Nanobody design against an actinomycete oxidoreductase

The surface covered by the binder is a largely helical patch, bordered by loops and strands, on an NAD(P)-dependent oxidoreductase from Actinomycetes. The binder is a nanobody of 124 residues. All structures here are models, and the effects on binding are estimated from them without experimental testing.

Target sequence: MANGLAKAGVSRLVWVGLASLVATEDGTPLMDTPGYPQEYRGFFLAHAAAVEVFANSELDWVSIAPAGDFEHENPERTGTYRVVPASADSRISYADLALALIDEIDEPRHHQALLGIAPE

Starting nanobody: QVQLVESGGGLVQAGGSLRLSCAASERTSSIKVMGWFRQAPGKEREFVAAIKIIVGVADYADSVKGRFTISRDNNKNTISLQMNSLKPEDTAVYYCAAGSNPLDYRLSREYDHWGQGTQVTVSS

Structure prediction before any mutation:
């Protein structure tokens, strides 16, 4: 994928990533913290491998993920977000995460990073 | 050129703990994995643990899994190895290494930068 995107003249890659891969405050990926559910670990590791492919490319990439999880019940848009370390209890709406995604497309501020996004 | 400096080695009783640290002189985009290898007298250098710098995923040799924990501090370009439940068989010179290939991180030849090593001695 990364090689094909570069051949097409695309230089910036922004995508919705997994909270499980985002670093907590001490630098540990969320999936490696005590008590984090392990039944989908193989899926998380496959996504980590995909990130390594992008990291070995010339692409200017950034991953935008919830700091913990999406709010699935009664999600509401607050119109705000901030970049924070991962936390299993953090929740964000799809709409608020999309603000971070659009901002990084329109005005790149973060590069070669796995971001965690939370409401302000 | 990247310089790697190990610290934290020493003498410890069996069952004890030590924490090794490795500081890199600079962060470069070419360093994708850092890890620890060890070499006991008369033996070949063997893989101990590695951590992928970008995603933070770690892997361990079977002989140390559950006892050793590798971690990173990206703000200080430092990795650490917490060694618990140490055994006499863990006695070795421990080397920090850094490389550009996160897929073949168990192979010492895939690492471009090496520290001078720190001695860990576990007495019975």
């Amino acid at each position: 994928m990364a090689n094909g995107l570069a051949k097409a003249g695309v230089s910036r890659l922004v995508w919705v990533g997994l909270a499980s891969l985002v670093a907590t405050e001490d630098g540990t990926p969320l999936m490696d913290t005590p008590g984090y559910p392990q039944e989908y670990r193989g899926f998380f590791l496959a996504h980590a491998a995909a990130v390594e492919v992008f990291a070995n490319s010339e692409l200017d990439w950034v991953s935008i993920a919830p700091a913990g999880d999406f709010e699935h019940e009664n999600p509401e848009r607050t119109g705000t977000y901030r970049v924070v370390p991962a936390s299993a209890d953090s929740r964000i709406s799809y709409a608020d995460l999309a603000l971070a995604l659009i901002d990084e497309i329109d005005e790149p501020r973060h590069h070669q990073a796995l971001l965690g996004i939370a409401p302000e | 050129q990247v310089q790697l400096v190990e610290s934290g080695g020493g003498l410890v009783q069996a069952g004890g703990s030590l924490r090794l640290s490795c500081a890199a002189s600079e962060r470069t985009s070419s360093i994708k994995v850092m890890g620890w290898f060890r070499q006991a007298p008369g033996k070949e250098r063997e893989f101990v643990a590695a951590i992928k710098i970008i995603v933070g995923v770690a892997d361990y040799a079977d002989s140390v899994k559950g006892r050793f924990t590798i971690s990173r501090d990206n703000n200080k370009n430092t990795i650490s190895l917490q060694m618990n439940s140490l055994k006499p068989e863990d006695t070795a010179v421990y080397y920090c290494a850094a490389g550009s290939n996160p897929l073949d991180y168990r192979l010492s030849r895939e690492y471009d930068h090496w520290g001078q090593g720190t001695q860990v001695t576990v007495s019975s």

Residues are numbered sequentially along each chain, without an antibody numbering scheme. Every replacement is in the binder, and each variant is made from and compared with the incumbent, the best design so far.

1. The first variant changes Lys52 to His and Gly56 to Lys in CDR2, and Ser100 to Arg and Pro102 to Asp in CDR3. Lys52 and Pro102 rest against target Glu52, while Gly56 grazes target Pro29 and Asp32, and Ser100 grazes target Asn56. Computed binding goes down, and no reliable pose emerges. Asp102 may be repelled by the glutamate, but any of the four could be responsible.

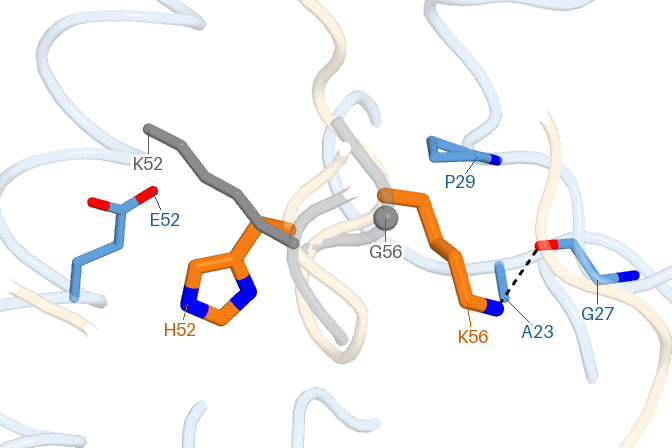
Gly56 to Lys and Lys52 to His near target Ala23, Gly27, Pro29 and Glu52, with old side chains gray, new ones orange and target residues blue. Throughout, dashed lines are the polar contacts of just the one model drawn; the description keeps to bonds found in a majority of the models.

2. Next come Lys32 to Arg in CDR1 and Ile54 to Val in CDR2. Lys32 hydrogen-bonds to the backbone of target Ala55, and Ile54 lies against target Ala55 and Trp61. Predicted affinity is essentially unchanged. Arg32 keeps the hydrogen bond and adds packing on Ala55, the shorter Val54 retains only Trp61, and binder Val55 gains target Leu21. These small gains and losses may cancel.

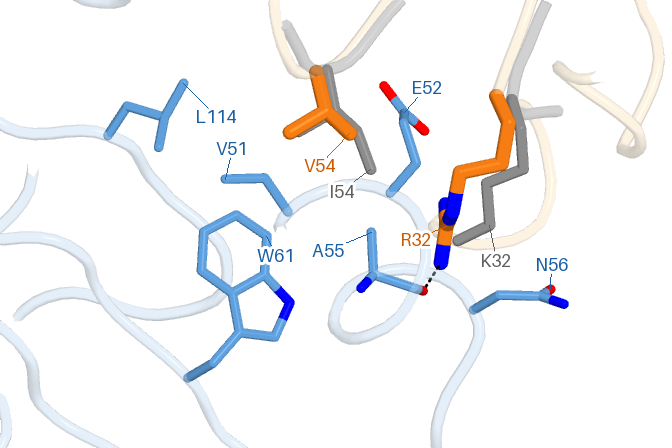
Ile54 to Val and Lys32 to Arg, with target Glu52, Ala55, Asn56 and Trp61.

3. Ser29, a CDR1 residue with no steady target contact, becomes Phe. The modelled interface holds level, and the starting design stays. The ring finds no lasting partner either, which probably explains the lack of effect.

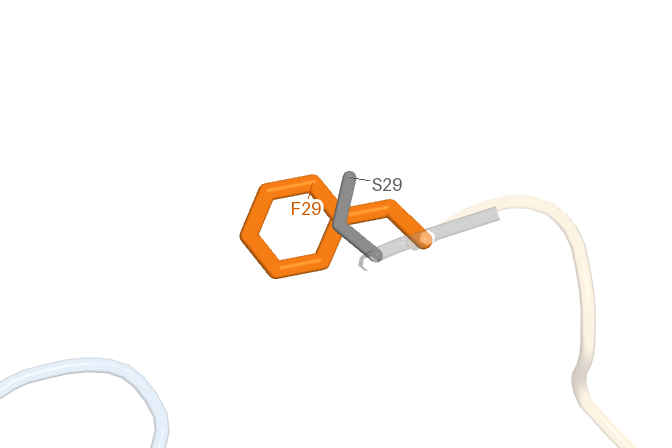
Ser29 to Phe, with no target residue near enough to draw.

4. This variant pairs Val57 to Lys with Pro102 to Lys, replacing residues that touch target Leu45 and Glu52, respectively. It is predicted to bind about as well as the incumbent and is not adopted. Its pose is uncertain, so there is no evidence that Lys102 forms a salt bridge with the glutamate.

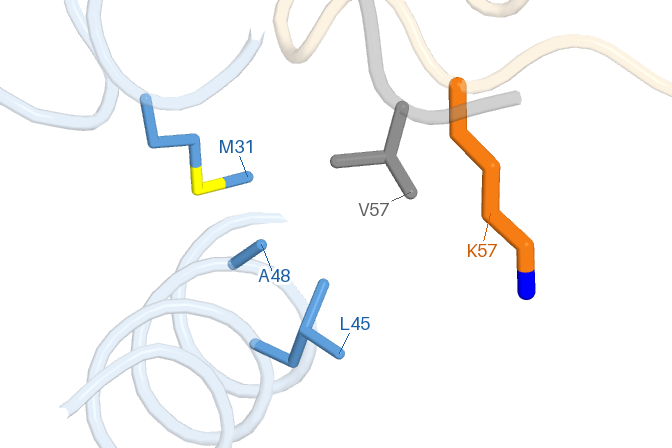
Val57 to Lys, with target Met31, Leu45 and Ala48.

5. Lys52 to His and Pro102 to Tyr alter two residues that lean on target Glu52. The pair is predicted to diminish binding. The model cannot place the binder with confidence, leaving open whether the lost lysine charge, the lost proline rigidity or the added bulk matters.

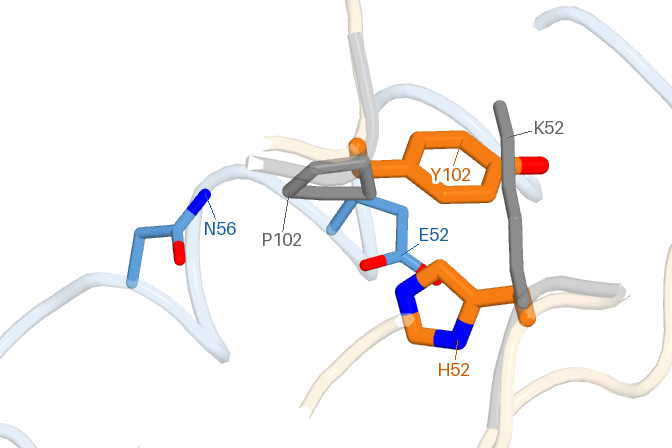
Pro102 to Tyr and Lys52 to His, laid onto the incumbent's pose, beside target Glu52 and Asn56.

6. Four replacements are combined: Lys32 to Pro, Lys52 to Arg, Val55 to Tyr and Pro102 to Leu. Lys32 bonds to the backbone of target Ala55, Lys52 and Pro102 touch target Glu52, and Val55 nestles against target Ala48, Val51 and Glu52. Predicted affinity decreases, with no dependable pose. Proline cannot donate the lysine's hydrogen bond and tyrosine may crowd the helix, but neither effect is isolated.

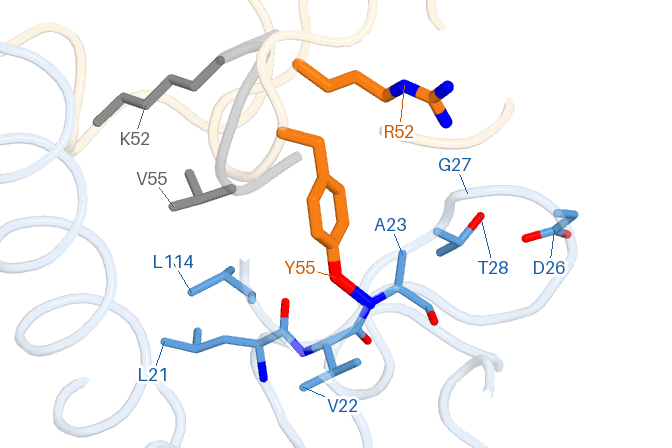
Val55 to Tyr and Lys52 to Arg, with target Leu21, Ala23, Asp26 and Leu114.

7. Here Val55 to Tyr accompanies Pro102 to Asp. Both original residues contact target Glu52, and the valine also meets Ala48 and Val51. The modelled interface deteriorates, and the binder's position is unresolved. A large ring at a snug site and an acid beside a glutamate are both plausible causes.

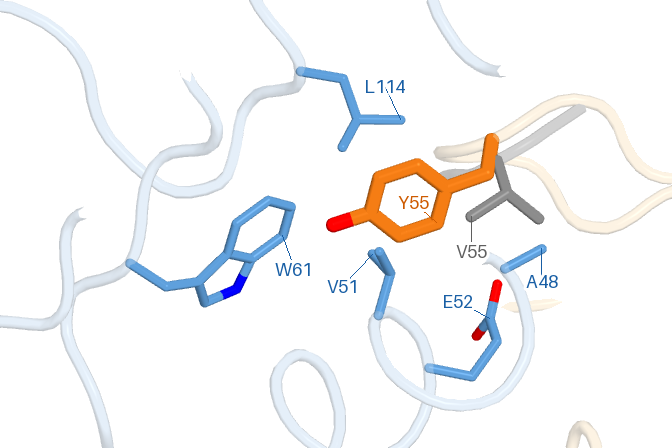
Val55 to Tyr, laid onto the incumbent's pose, among target Ala48, Val51, Glu52, Trp61 and Leu114.

8. Val55 to Pro is tried with Ser100 to Tyr. The valine sits on target Ala48, Val51 and Glu52, whereas the serine only brushes target Asn56. The variant is predicted to bind worse and has no well-defined pose. Proline might distort CDR2, although the tyrosine cannot be excluded.

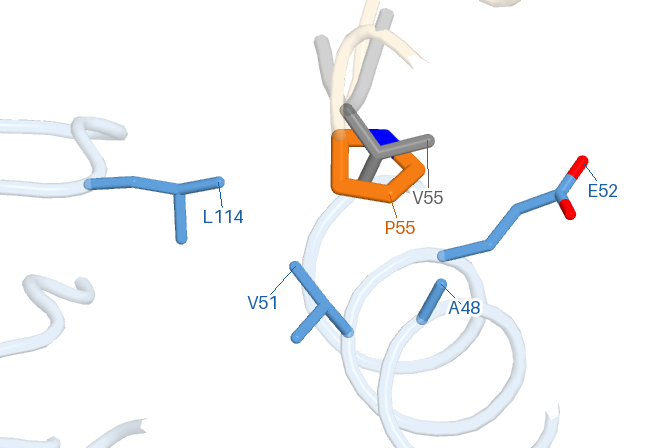
Val55 to Pro, with target Ala48, Val51, Glu52 and Leu114.

9. CDR2 receives Lys52 to Arg, Ile54 to Gln, Val55 to Ile and Gly56 to Ser. The first three original residues together cover target Ala48, Val51, Glu52, Ala55 and Trp61, and the glycine skims target Pro29 and Asp32. Computed binding goes down. Without a trustworthy pose, one can only suspect the polar glutamine beside the tryptophan, or crowding within the loop.

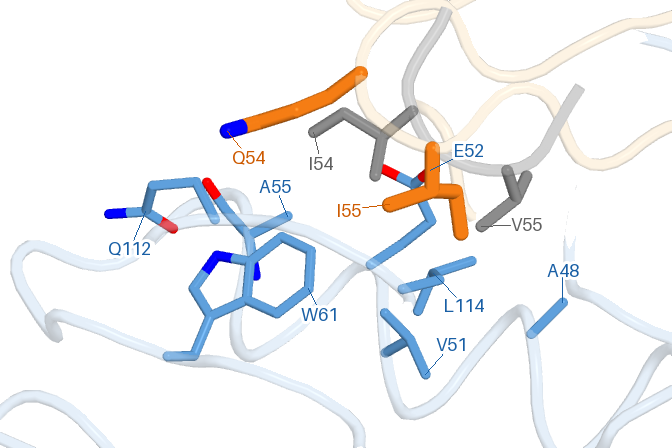
Val55 to Ile and Ile54 to Gln, with target Val51, Glu52, Ala55 and Trp61.

10. Gly56 to Tyr stands alone, at a position in faint contact with target Pro29 and Asp32. The replacement is predicted to diminish binding, and the model settles on no clear pose. The loop may need glycine's backbone freedom, or may lack room for a ring.

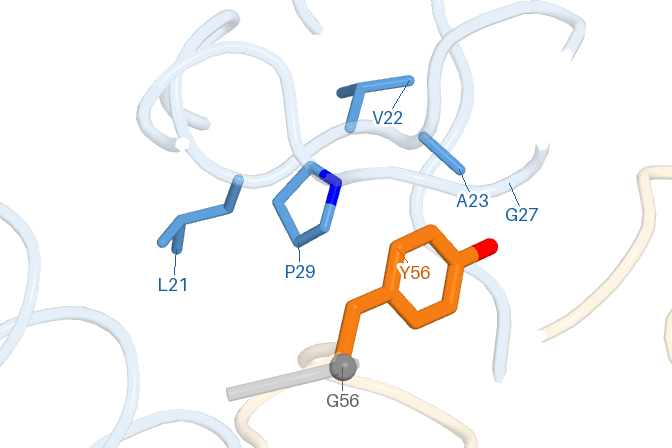
Gly56 to Tyr, with target Leu21, Ala23, Gly27 and Pro29.

11. Val55 to Ala trims the side chain lying on target Ala48, Val51 and Glu52. Predicted affinity decreases, so the starting design remains the incumbent. No reliable pose is available, but a lone methyl group probably fills too little of this site.

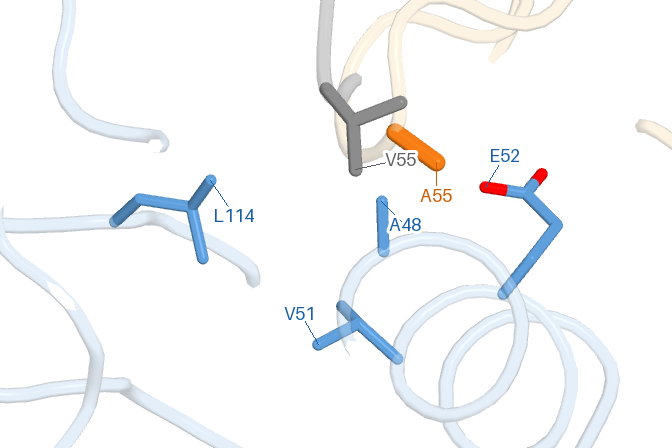
Val55 to Ala, with target Ala48, Val51, Glu52 and Leu114.

12. Ser29 to Phe is combined with Val55 to Thr. The serine has no steady partner, and the valine touches target Ala48, Val51 and Glu52. The modelled interface improves, and this variant becomes the incumbent. Thr55 keeps all three contacts and adds a hydrogen bond to Glu52, while binder Asn74 gains a bond to the backbone of target Glu25 and packing on Asp26. Phe29 still has no steady contact and was neutral alone, so threonine is the likely cause: it offers valine's branched shape with a hydroxyl.

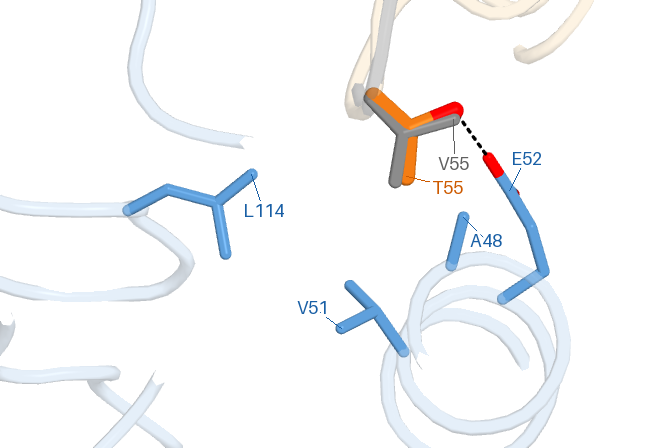
Val55 to Thr, with target Ala48, Val51, Glu52 and Leu114.

13. Lys52, which lies against target Glu52, becomes Phe. Computed binding goes up sharply, giving a new incumbent. The ring spreads over target Ala48, Ala49 and Glu52, and the pose shifts. Binder Phe29 now reaches target Asn56 and Ser57, and the backbone of binder Ile31 bonds to Asn56. In exchange, Thr55 loses its packing on Glu52, Val57 its packing on target Leu45, and binder Arg72 a bond to the backbone of target Gly27. The small alanines probably leave a flat, nonpolar face that suits phenylalanine better than a charged chain.

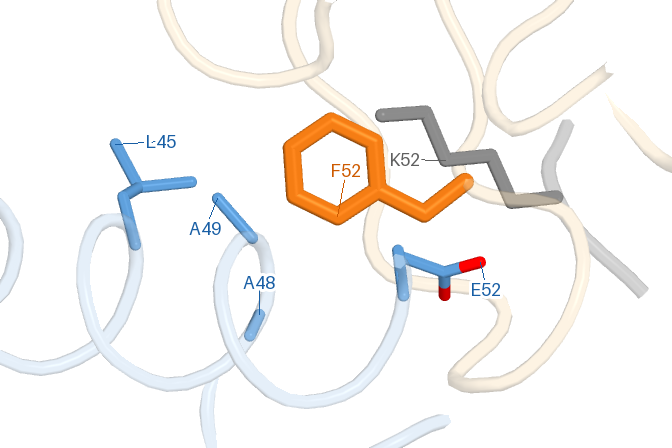
Lys52 to Phe, with target Leu45, Ala48, Ala49 and Glu52.

14. The replacements are Phe29 to Leu, Ile31 to Lys, Ile54 to Leu and Tyr105 to Arg. Phe29 covers target Asn56, Ser57 and Glu58, and Ile31 bonds through its backbone to Asn56. Ile54 has a backbone bond to target Glu52 and touches Glu52, Ala55, Asn56 and Trp61, while Tyr105 just reaches target Leu45. The variant is predicted to bind far worse, with no credible pose. Disturbing three neighbors of Asn56 at once may undo this edge of the interface.

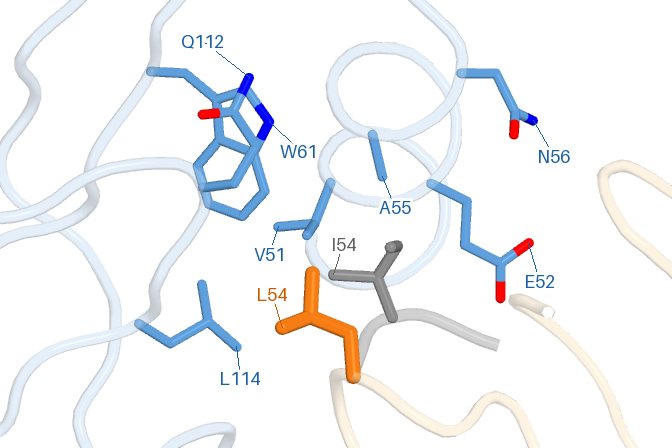
Ile54 to Leu, with target Glu52, Ala55, Asn56 and Trp61.

15. This variant carries Lys32 to Arg, Gly56 to Leu, Asp59 to Arg and Leu103 to Val. Lys32 now rests on target Glu52 and Val53, and Gly56 grazes target Pro29, Asp32 and Glu52. Asp59 forms a salt bridge with target Arg41, and Leu103 touches target Ala49. Predicted affinity decreases steeply, and the binder adopts a different pose. Arg32 pairs with target Asp32 but lies near the like-charged Arg41, Leu56 meets target Trp61, Arg59 bonds to the backbone of target Glu25, and Val103 has no steady partner. Charge reversal at binder position 59 is a plausible contributor.

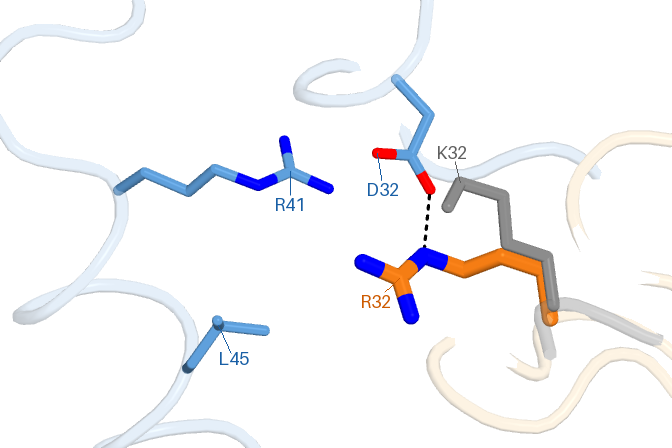
Lys32 to Arg, with the old binder laid onto the new pose, near target Asp32, Arg41 and Leu45.

16. Gly56 to Asp comes with Asp59 to Ala. The glycine lightly touches target Pro29, Asp32 and Glu52, and the aspartate pairs with target Arg41. The modelled interface deteriorates markedly. Asp56 packs against Pro29, while Ala59 has no salt bridge and only brushes target Leu45. Binder Phe29 and Ile31 lose their contacts with target Asn56, and Lys32 loses target Val53. The missing ion pair and an acid introduced near target acids could both contribute.

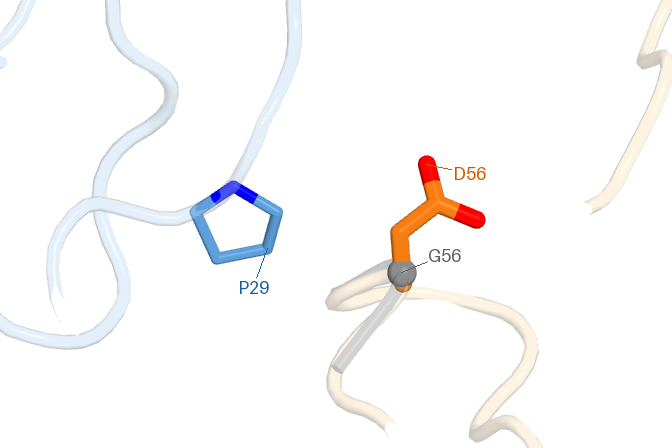
Gly56 to Asp beside target Pro29.

17. Thr28 to Ser and Lys32 to Asn in CDR1 join Leu103 to Phe and Arg106 to Gly in CDR3. Thr28 grazes target Asn56, Lys32 lies on target Glu52 and Val53, Leu103 touches target Ala49, and Arg106 has no steady contact. The combination is predicted to boost binding and takes over as incumbent. Asn32 retains Glu52 and hydrogen-bonds to Asn56, Phe103 covers both Ala49 and Ala50, and binder Pro102 gains Val53. Ser28 and Gly106 add no contacts. The new bond and broader packing may explain the gain, but no replacement is tested separately.

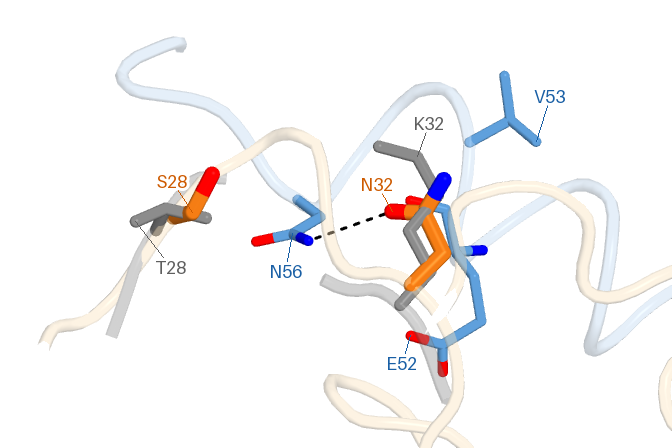
Lys32 to Asn and Thr28 to Ser, with target Glu52, Val53 and Asn56.

That last variant is the best overall, with a confidently modelled interface and far higher predicted affinity than the start. It carries Ser28, Phe29, Asn32, Phe52, Thr55, Phe103 and Gly106.

Final nanobody: QVQLVESGGGLVQAGGSLRLSCAASERSFSINVMGWFRQAPGKEREFVAAIFIITGVADYADSVKGRFTISRDNNKNTISLQMNSLKPEDTAVYYCAAGSNPFDYGLSREYDHWGQGTQVTVSS

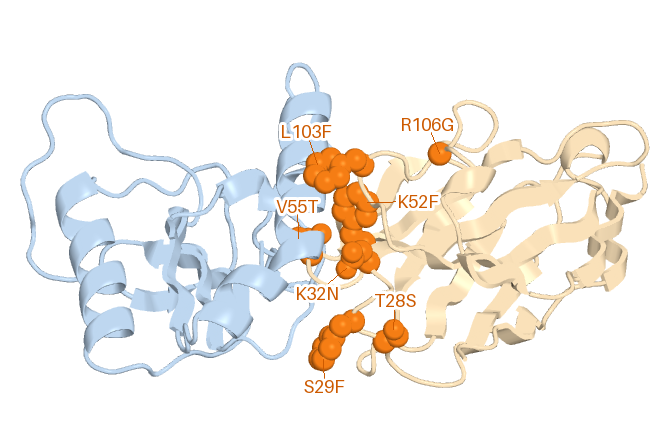
The whole final complex, with the target pale blue, the binder pale orange and side chains that differ from the start as orange spheres.

The predictions favor nonpolar cover for the target helix from Ala48 to Val53, supplied by binder Phe52, Pro102 and Phe103, with the clearest evidence for Phe52. Binder position 55 appears to need a small branched side chain, preferably threonine, which bonds to target Glu52. That glutamate also bonds to the backbone of binder residues 53 to 55, so the favored design surrounds it with neutral partners.

At one edge, the models place binder Phe29 over target Asn56 to Glu58, a short polar Asn32 beside Asn56, and a branched hydrophobic Ile54 against target Trp61. At the other, binder Val57 meets target Pro29, Met31 and Ala48, and acidic Asp59 pairs with target Arg41.

The predictions argue against alanine at binder position 55 and tyrosine at 56. From combined replacements only, they also caution against tyrosine or proline at 55, other substitutes for Gly56, histidine or arginine at 52, an acid at 102, and loss of the negative charge at 59.